# Designing a minibinder against a YopX domain protein

The surface this binder covers is a stretch of beta structure on a YopX protein domain-containing protein from Bacteroidota. One strand mixes hydrophobic side chains with small serines, then leads through a tyrosine-bearing loop into another strand.

Target sequence, which may be one domain of the full protein: MSIDLTGKRVLRLTLSKKPFEVMVTGEKDFEHRKKGKWIESRLFDKKGNKRDYDLVLFFNGYGNDKPYFIVEYKGFEVYDKCVSLMSFYNGLTVDARIGDYIIQLGKILEIGNYDNRKHTSL

Starting minibinder, 92 residues long: MKLKRKNGKPYTMLPASPEITEEDIKKVKESGKEFLEELEENGEDLPVIFARNVVKAYAKVVGNKEIEKEVKKAKKIKDIKKLLKKLLEKLQ

A model of the two together, with the target as the first chain:
Amino acid sequence: MSIDLTGKRVLRLTLSKKPFEVMVTGEKDFEHRKKGKWIESRLFDKKGNKRDYDLVLFFNGYGNDKPYFIVEYKGFEVYDKCVSLMSFYNGLTVDARIGDYIIQLGKILEIGNYDNRKHTSL
Amino acid sequence: MKLKRKNGKPYTMLPASPEITEEDIKKVKESGKEFLEELEENGEDLPVIFARNVVKAYAKVVGNKEIEKEVKKAKKIKDIKKLLKKLLEKLQ
């Protein structure tokens, strides 16, 4: 990891393979999370205020050697639209329901331990 | 550097709300015609699983259960295109 995270507020999240593949290319520029205690502890403080971050660090799995990318954090919204199903090139579908969290993402700043070129040959 | 999809075009989000409106059906007609043009022009560049999922979503929104089931079995872009044409004809 070449980017310096010193003094940055970093939201750390793990993705399975399919979401990682379409997010690291920019096809999907948001992260969808269902309501739940774990994600709510990351999005809200103990007083119920929204936490703020500078960056999101996404891993595909656990450990130091796993693929990752670092992206600008643009806040989150509570989903309130009627559209529930979104489709992506690798076959991922996202079924977002009213009340789910949508983490908004900005510019991808770094990609590590991941070879984007291999995925275009499949 | 900004990464782009193979065709450089975003997908169209489709409604799948519990209560389907006439506006939702109009969106499927419009989006479906646009996607049919994409299939005619660049279909061989699109992943089959993606195109299948898009047409399945269209069929679900307009309540066409026959096409929704048939598109799940489609293995080629040609078959998906034929099913989309059939779906759009029934909406006219």

Every structure and effect described here is a prediction, and none draws on a binding measurement.

In the starting design, M13 on the binder's first strand lies against target V83 and M86, while binder loop residues L46 and P47 meet target Y89. The binder's second helix places I49 against target G91, F50 across target S87, F88 and Y89, and N53 against target T93. Each candidate makes a substitution in the baseline, meaning the best design so far, and is judged against it.

1. A57->K, in the binder's second helix, is predicted to be very harmful. The original alanine only grazes target L85, and with lysine in its place the binder has no reliable modelled position on the target. A likely reason is that a long, charged side chain fits poorly beside a leucine, where a methyl group sits comfortably. The starting design remains the baseline.

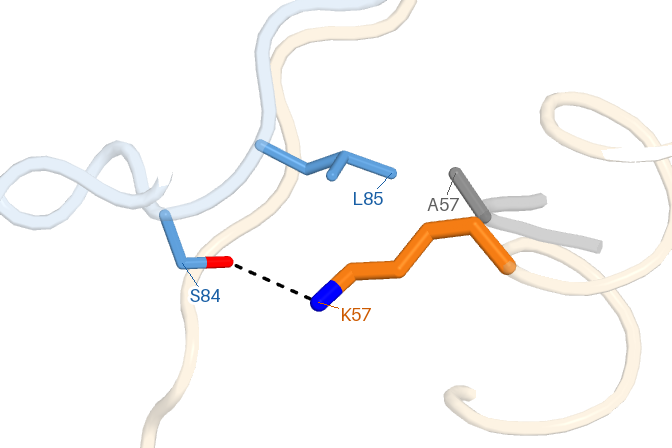
A57->K is shown beside target S84 and L85, with the old side chain in gray, the new one in orange and target residues in blue. Dashes in these pictures mark polar contacts in a single prediction; the description keeps to bonds found in a majority of the models.

2. On the same helix, F50->L is also predicted to be very harmful. Phenylalanine spans target S87, F88 and Y89, whereas the leucine candidate cannot be placed on the target with any certainty. Both side chains are hydrophobic, so the loss suggests that this patch needs the breadth and flat face of a ring.

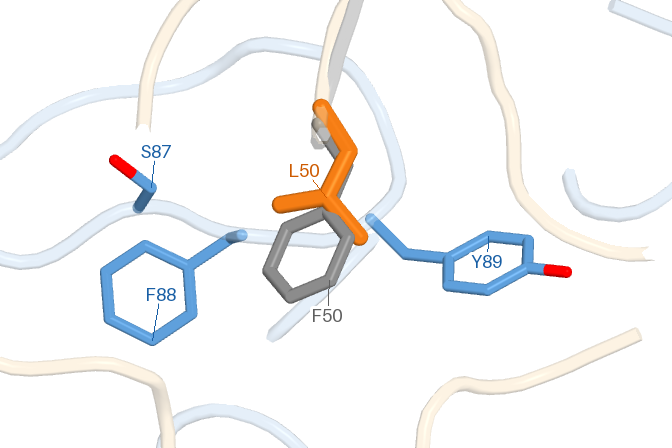
F50->L is shown with target S87, F88 and Y89.

3. The prediction for T12->F, in the binder's first strand, is that it is helpful. Threonine has no lasting contact with the target. Phenylalanine rests against target S87, and the backbones of the two residues form a hydrogen bond. The binder also shifts, so that its N7 hydrogen bonds to the backbone of target T25 and its K9 lies against target E27 in a salt bridge. The ring may help seat the strand where backbone pairing becomes possible, although its direct contribution cannot be separated from the wider movement. F12 joins the baseline.

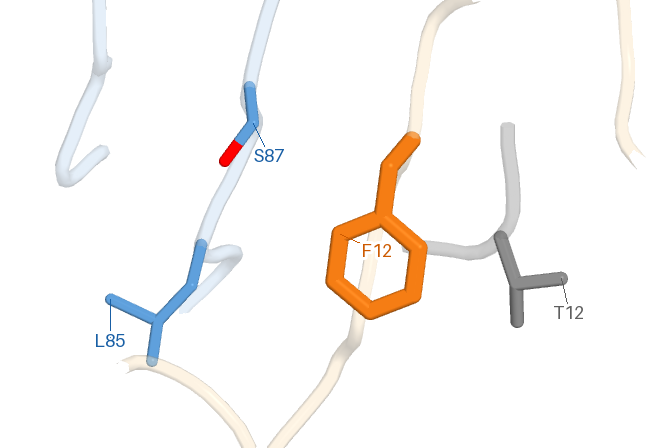
T12->F is shown with target L85 and S87, with the old binder laid onto the new pose.

4. Farther along that strand, A16->F is predicted to be helpful. Alanine already shares a backbone hydrogen bond with target V83. Phenylalanine keeps this bond and adds packing against target V83 and L85. Alternate residues of a strand point the same way, so this valine and leucine offer a shared hydrophobic surface, which a ring probably covers better than a methyl group can. The baseline now carries T12->F + A16->F.

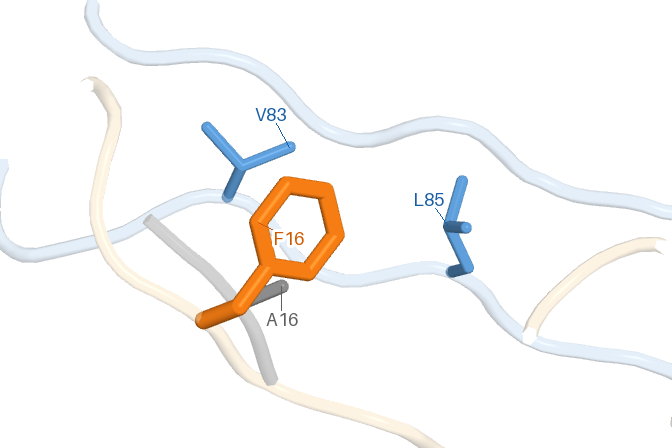
A16->F is shown with target V83 and L85.

5. P10->L changes the loop leading into the binder's strand, and it is predicted to be strongly harmful. Leucine still touches target Y89, but the backbone hydrogen bond that proline makes with that residue disappears. Target E27 loses its contact with binder N7 and its salt bridge with binder K9, and a new salt bridge from binder K6 to target D29 does not compensate. Proline restricts backbone rotation, so it may hold this loop in a shape that suits the target.

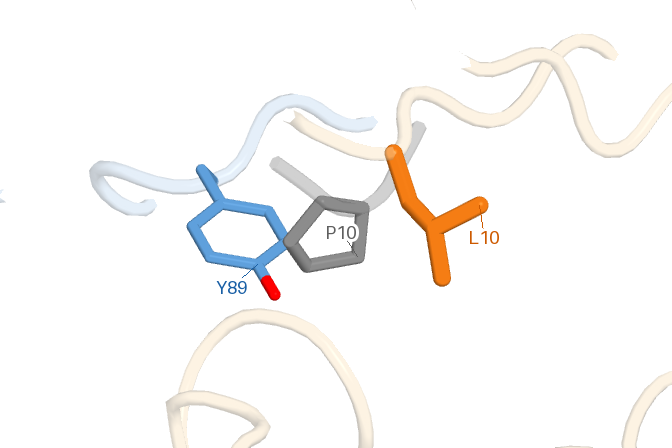
P10->L is shown with target Y89.

6. The next candidate, F12->Q, is predicted to be very harmful. Glutamine gives up both the packing and the backbone hydrogen bond at target S87, and touches target M86 instead. The binder shifts, bringing its L46 against target Y89, while its K6, N7 and K9 each lose an interaction with target E27. A flexible polar side chain appears unable to hold the strand where phenylalanine does.

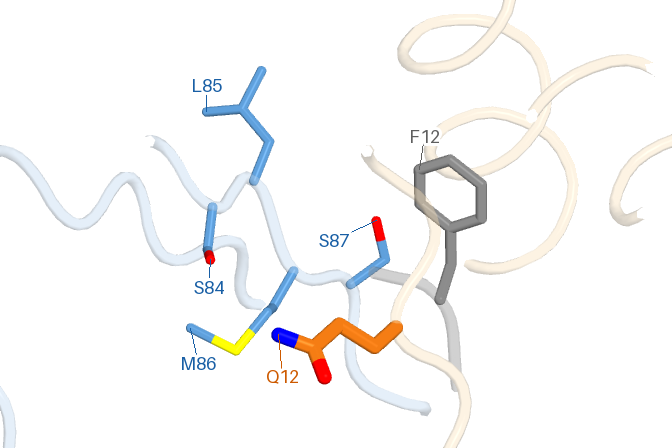
F12->Q is shown with target S84, L85, M86 and S87.

7. Back on the second helix, I49->R is predicted to be harmful. Isoleucine sits against target G91. Arginine keeps that contact, extends to target N90 and hydrogen bonds to its backbone, so the contacts alone do not explain the decline. One possibility is that restraining a flexible, charged side chain and stripping away some of its water costs more than the new bond returns.

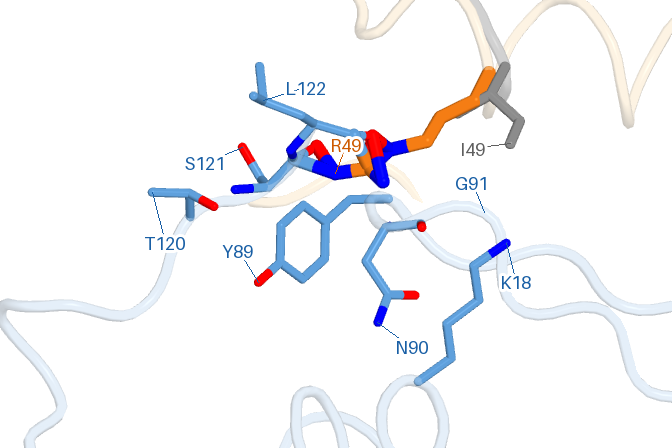
I49->R is shown with target K18, Y89, N90, G91, T120, S121 and L122.

8. With F12->R, the predicted effect is very harmful. Like glutamine, arginine touches target M86 and loses the packing and backbone bond at target S87. Binder P18 picks up target C82, but the binder's N7 contact and K9 salt bridge with target E27 are gone. Threonine, glutamine and arginine all lack the backbone bond seen with phenylalanine, which suggests that a bulky nonpolar side chain helps position the main chain here.

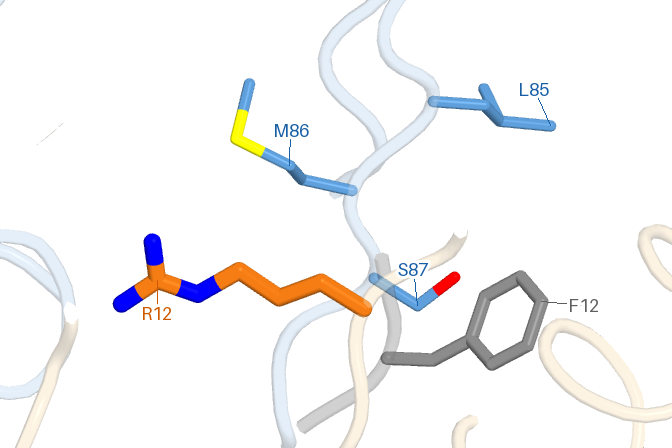
F12->R is shown with target L85, M86 and S87.

9. F16->W enlarges a ring on the binder's strand and is predicted to be highly harmful. Tryptophan retains the backbone bond to target V83 and the packing against target V83 and L85. The only interaction lost is the distant salt bridge between binder K9 and target E27, so the local contacts leave the size of the effect unexplained. Since alanine also does worse than phenylalanine, this site may have a preferred size that tryptophan exceeds.

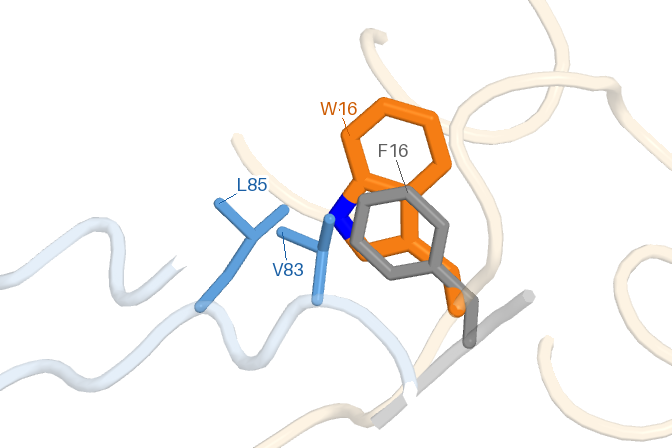
F16->W is shown with target V83 and L85.

10. In the middle of the strand, L14->I is predicted to be harmless, with no real gain either. Both residues meet target L85 through a backbone hydrogen bond alone, which may be why the branching of the side chain matters little. Elsewhere, binder K9 gains a contact with target T120, while binder N7 leaves target E27 and binder P47 leaves target Y89. The baseline keeps leucine.

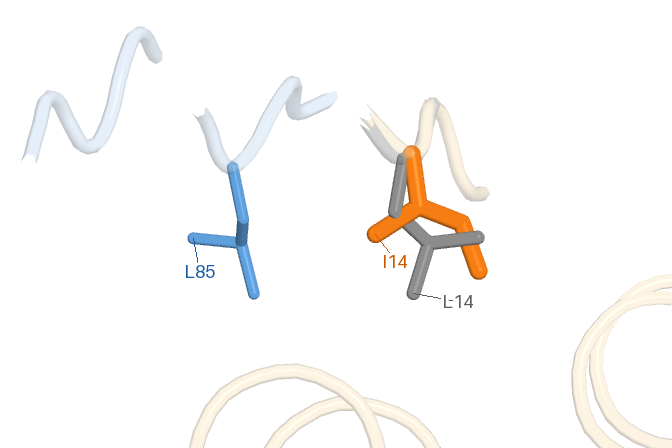
L14->I is shown with target L85.

11. One position along, P15->N is predicted to be helpful. Proline only brushes target C82, V83 and S84, whereas asparagine settles against C82 and hydrogen bonds to S84. A small amide is a natural partner for a serine, and removing proline may also let the strand take a more regular shape. The gain comes even though binder N7 loses its packing against target E27. N15 is carried forward alongside F12 and F16.

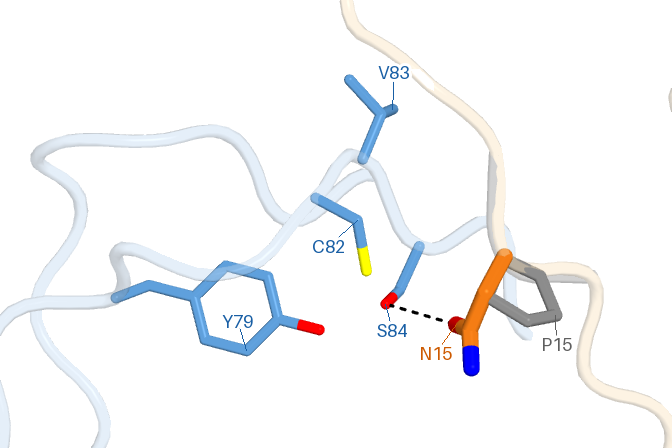
P15->N is shown with target Y79, C82, V83 and S84.

12. Y11->M, in the loop just before the strand, is predicted to be harmless and leaves the design about level. Tyrosine lies against target M86 and F88. Methionine keeps F88 and trades M86 for target E27, while binder K6 gains packing against target G26 and a hydrogen bond to its backbone. A flexible hydrophobic side chain seems to be an adequate stand-in, perhaps with support from these new contacts. Tyrosine stays in the baseline.

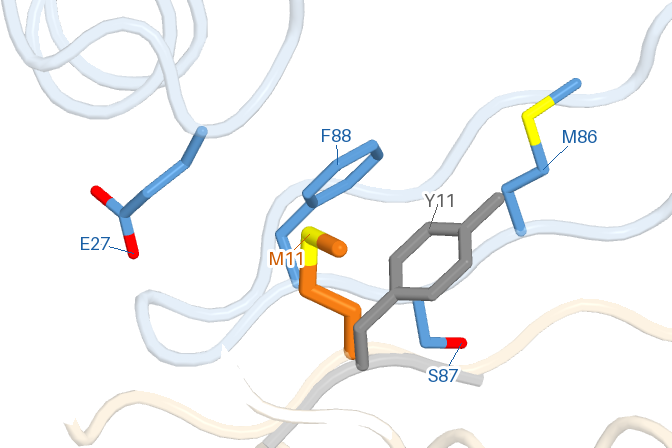
Y11->M is shown with target E27, M86, S87 and F88.

13. Earlier in the chain, the loop substitution K6->R is predicted to be harmless, making little difference. Lysine touches target E27, and arginine does the same while adding a hydrogen bond to that residue's backbone. Binder N7 also regains its contact with E27. The positive charge beside the glutamate is preserved, and the extra bond may be worth little if it merely replaces one to water. The baseline is unchanged.

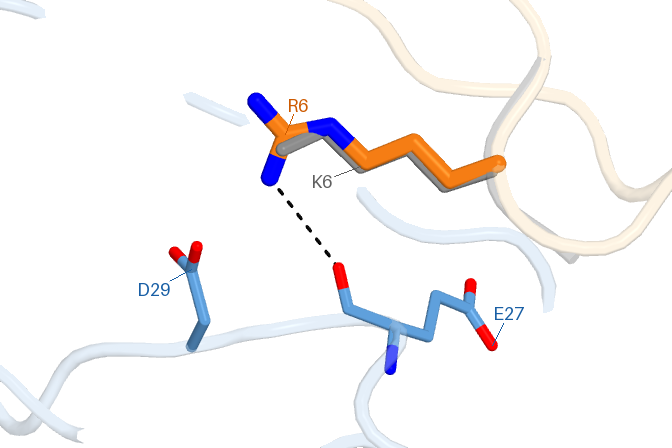
K6->R is shown with target E27 and D29.

14. At the neighboring loop position, N7->K is predicted to be harmful. Asparagine makes only glancing contact with target T25 and E27, and lysine finds no consistent partner. The more telling change may be the loss of the backbone hydrogen bond between binder P10 and target Y89. Asparagine readily adopts turn conformations, so it could matter by shaping the loop even while it hardly reaches the target.

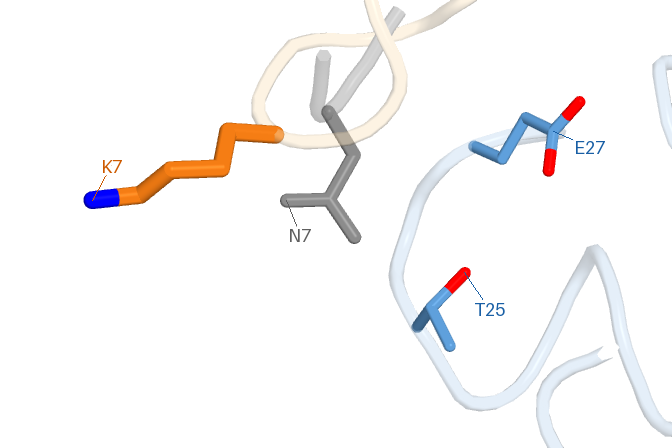
N7->K is shown with target T25 and E27.

15. For Y11->R, the predicted effect is harmful. Arginine keeps tyrosine's contact with target F88 but loses the one with target M86. Methionine loses M86 too and is tolerated, so that loss is not a complete explanation. The difference may be that arginine brings a charge to a hydrophobic patch and gains no contacts in return.

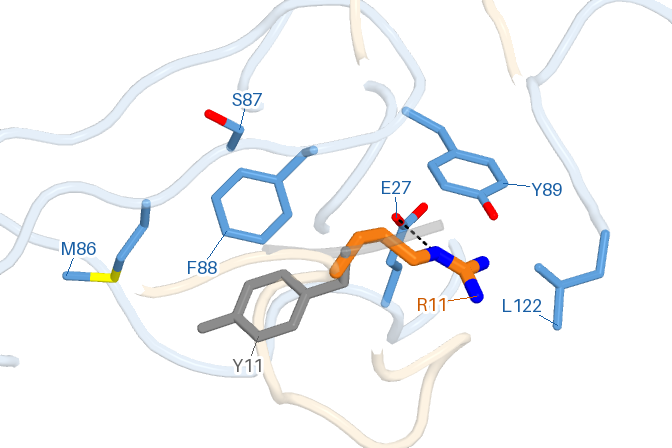
Y11->R is shown with target E27, M86, S87, F88, Y89 and L122.

16. L14->F puts a ring in the middle of the binder's strand and is predicted to be harmless, with essentially no change. The backbone hydrogen bond to target L85 persists, and the ring adds no packing against the target. Leucine, isoleucine and phenylalanine all fare alike, which fits a position that contributes mainly through its backbone. Leucine is retained.

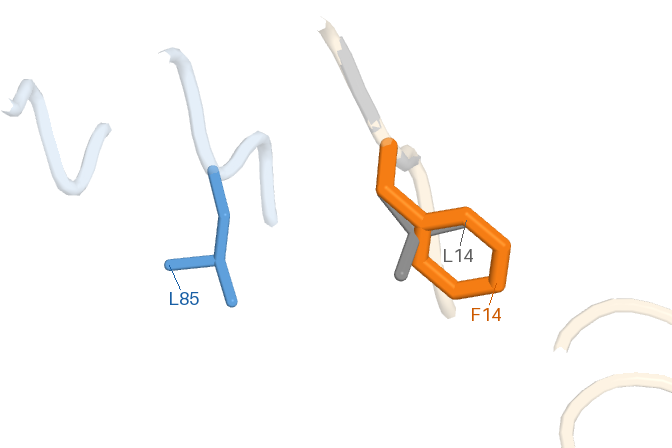
L14->F is shown with target L85.

17. The loop substitution K6->M is predicted to be harmful. Methionine touches target E27 just as lysine does, and binder N7 regains contact with that residue, but binder Y11 comes away from target M86. Methionine is roughly as long as lysine but uncharged. Given that arginine is tolerated, a reasonable inference is that positive charge near the target's glutamate is useful even without a distinct salt bridge.

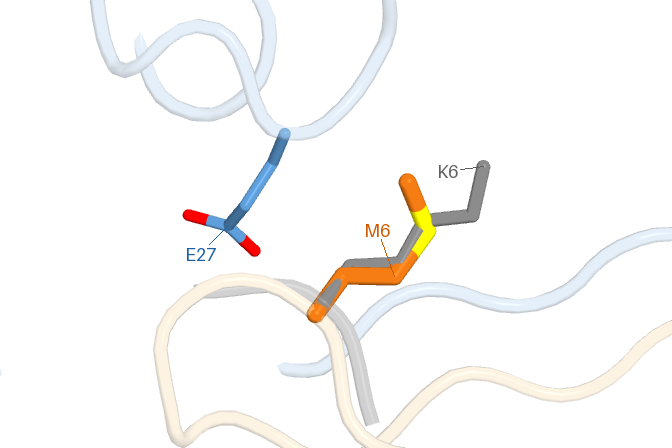
K6->M is shown with target E27.

The best design overall is candidate 11, which carries T12->F + P15->N + A16->F. It is predicted to be far better than the starting design, and its interface is modelled with confidence.

Final sequence: MKLKRKNGKPYFMLNFSPEITEEDIKKVKESGKEFLEELEENGEDLPVIFARNVVKAYAKVVGNKEIEKEVKKAKKIKDIKKLLKKLLEKLQ

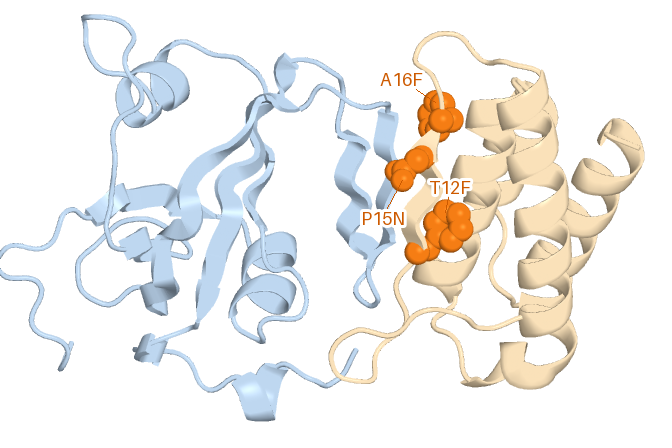
The whole final complex is shown with the target in pale blue, the binder in pale orange and the side chains that differ from the start as orange spheres.

What the predictions favor against this target is a binder strand that pairs with the target's own. Backbone hydrogen bonds join binder P10, F12, L14 and F16 to target Y89, S87, L85 and V83, respectively. Phenylalanine is the preferred side chain among those tried at binder position 12, over target S87, and at position 16, over target V83 and L85. Binder position 15 does better with asparagine, which can hydrogen bond to target S84, than with proline. Position 14 accepts each of the hydrophobic residues tried, and binder M13, which is never varied, rests on target M86.

Ahead of the strand, the predictions favor a binder loop with a positive charge at position 6 near target E27, asparagine at 7, proline at 10, and tyrosine or methionine at 11 against target F88. On the binder's second helix, they favor isoleucine at 49 against target G91, an aromatic ring at 50 across target S87, F88 and Y89, and a small alanine at 57 beside target L85.

The changes they disfavor in the binder are long, positively charged side chains at 7, 11, 49 and 57, polar or charged ones at 12, and removal of the charge at 6. They also weigh heavily against replacing the proline at 10 or the ring at 50 with leucine, and against enlarging the ring at 16 to tryptophan. An added hydrogen bond or salt bridge is no guarantee of a predicted gain, whereas every candidate that loses a backbone bond along the paired stretch fares worse.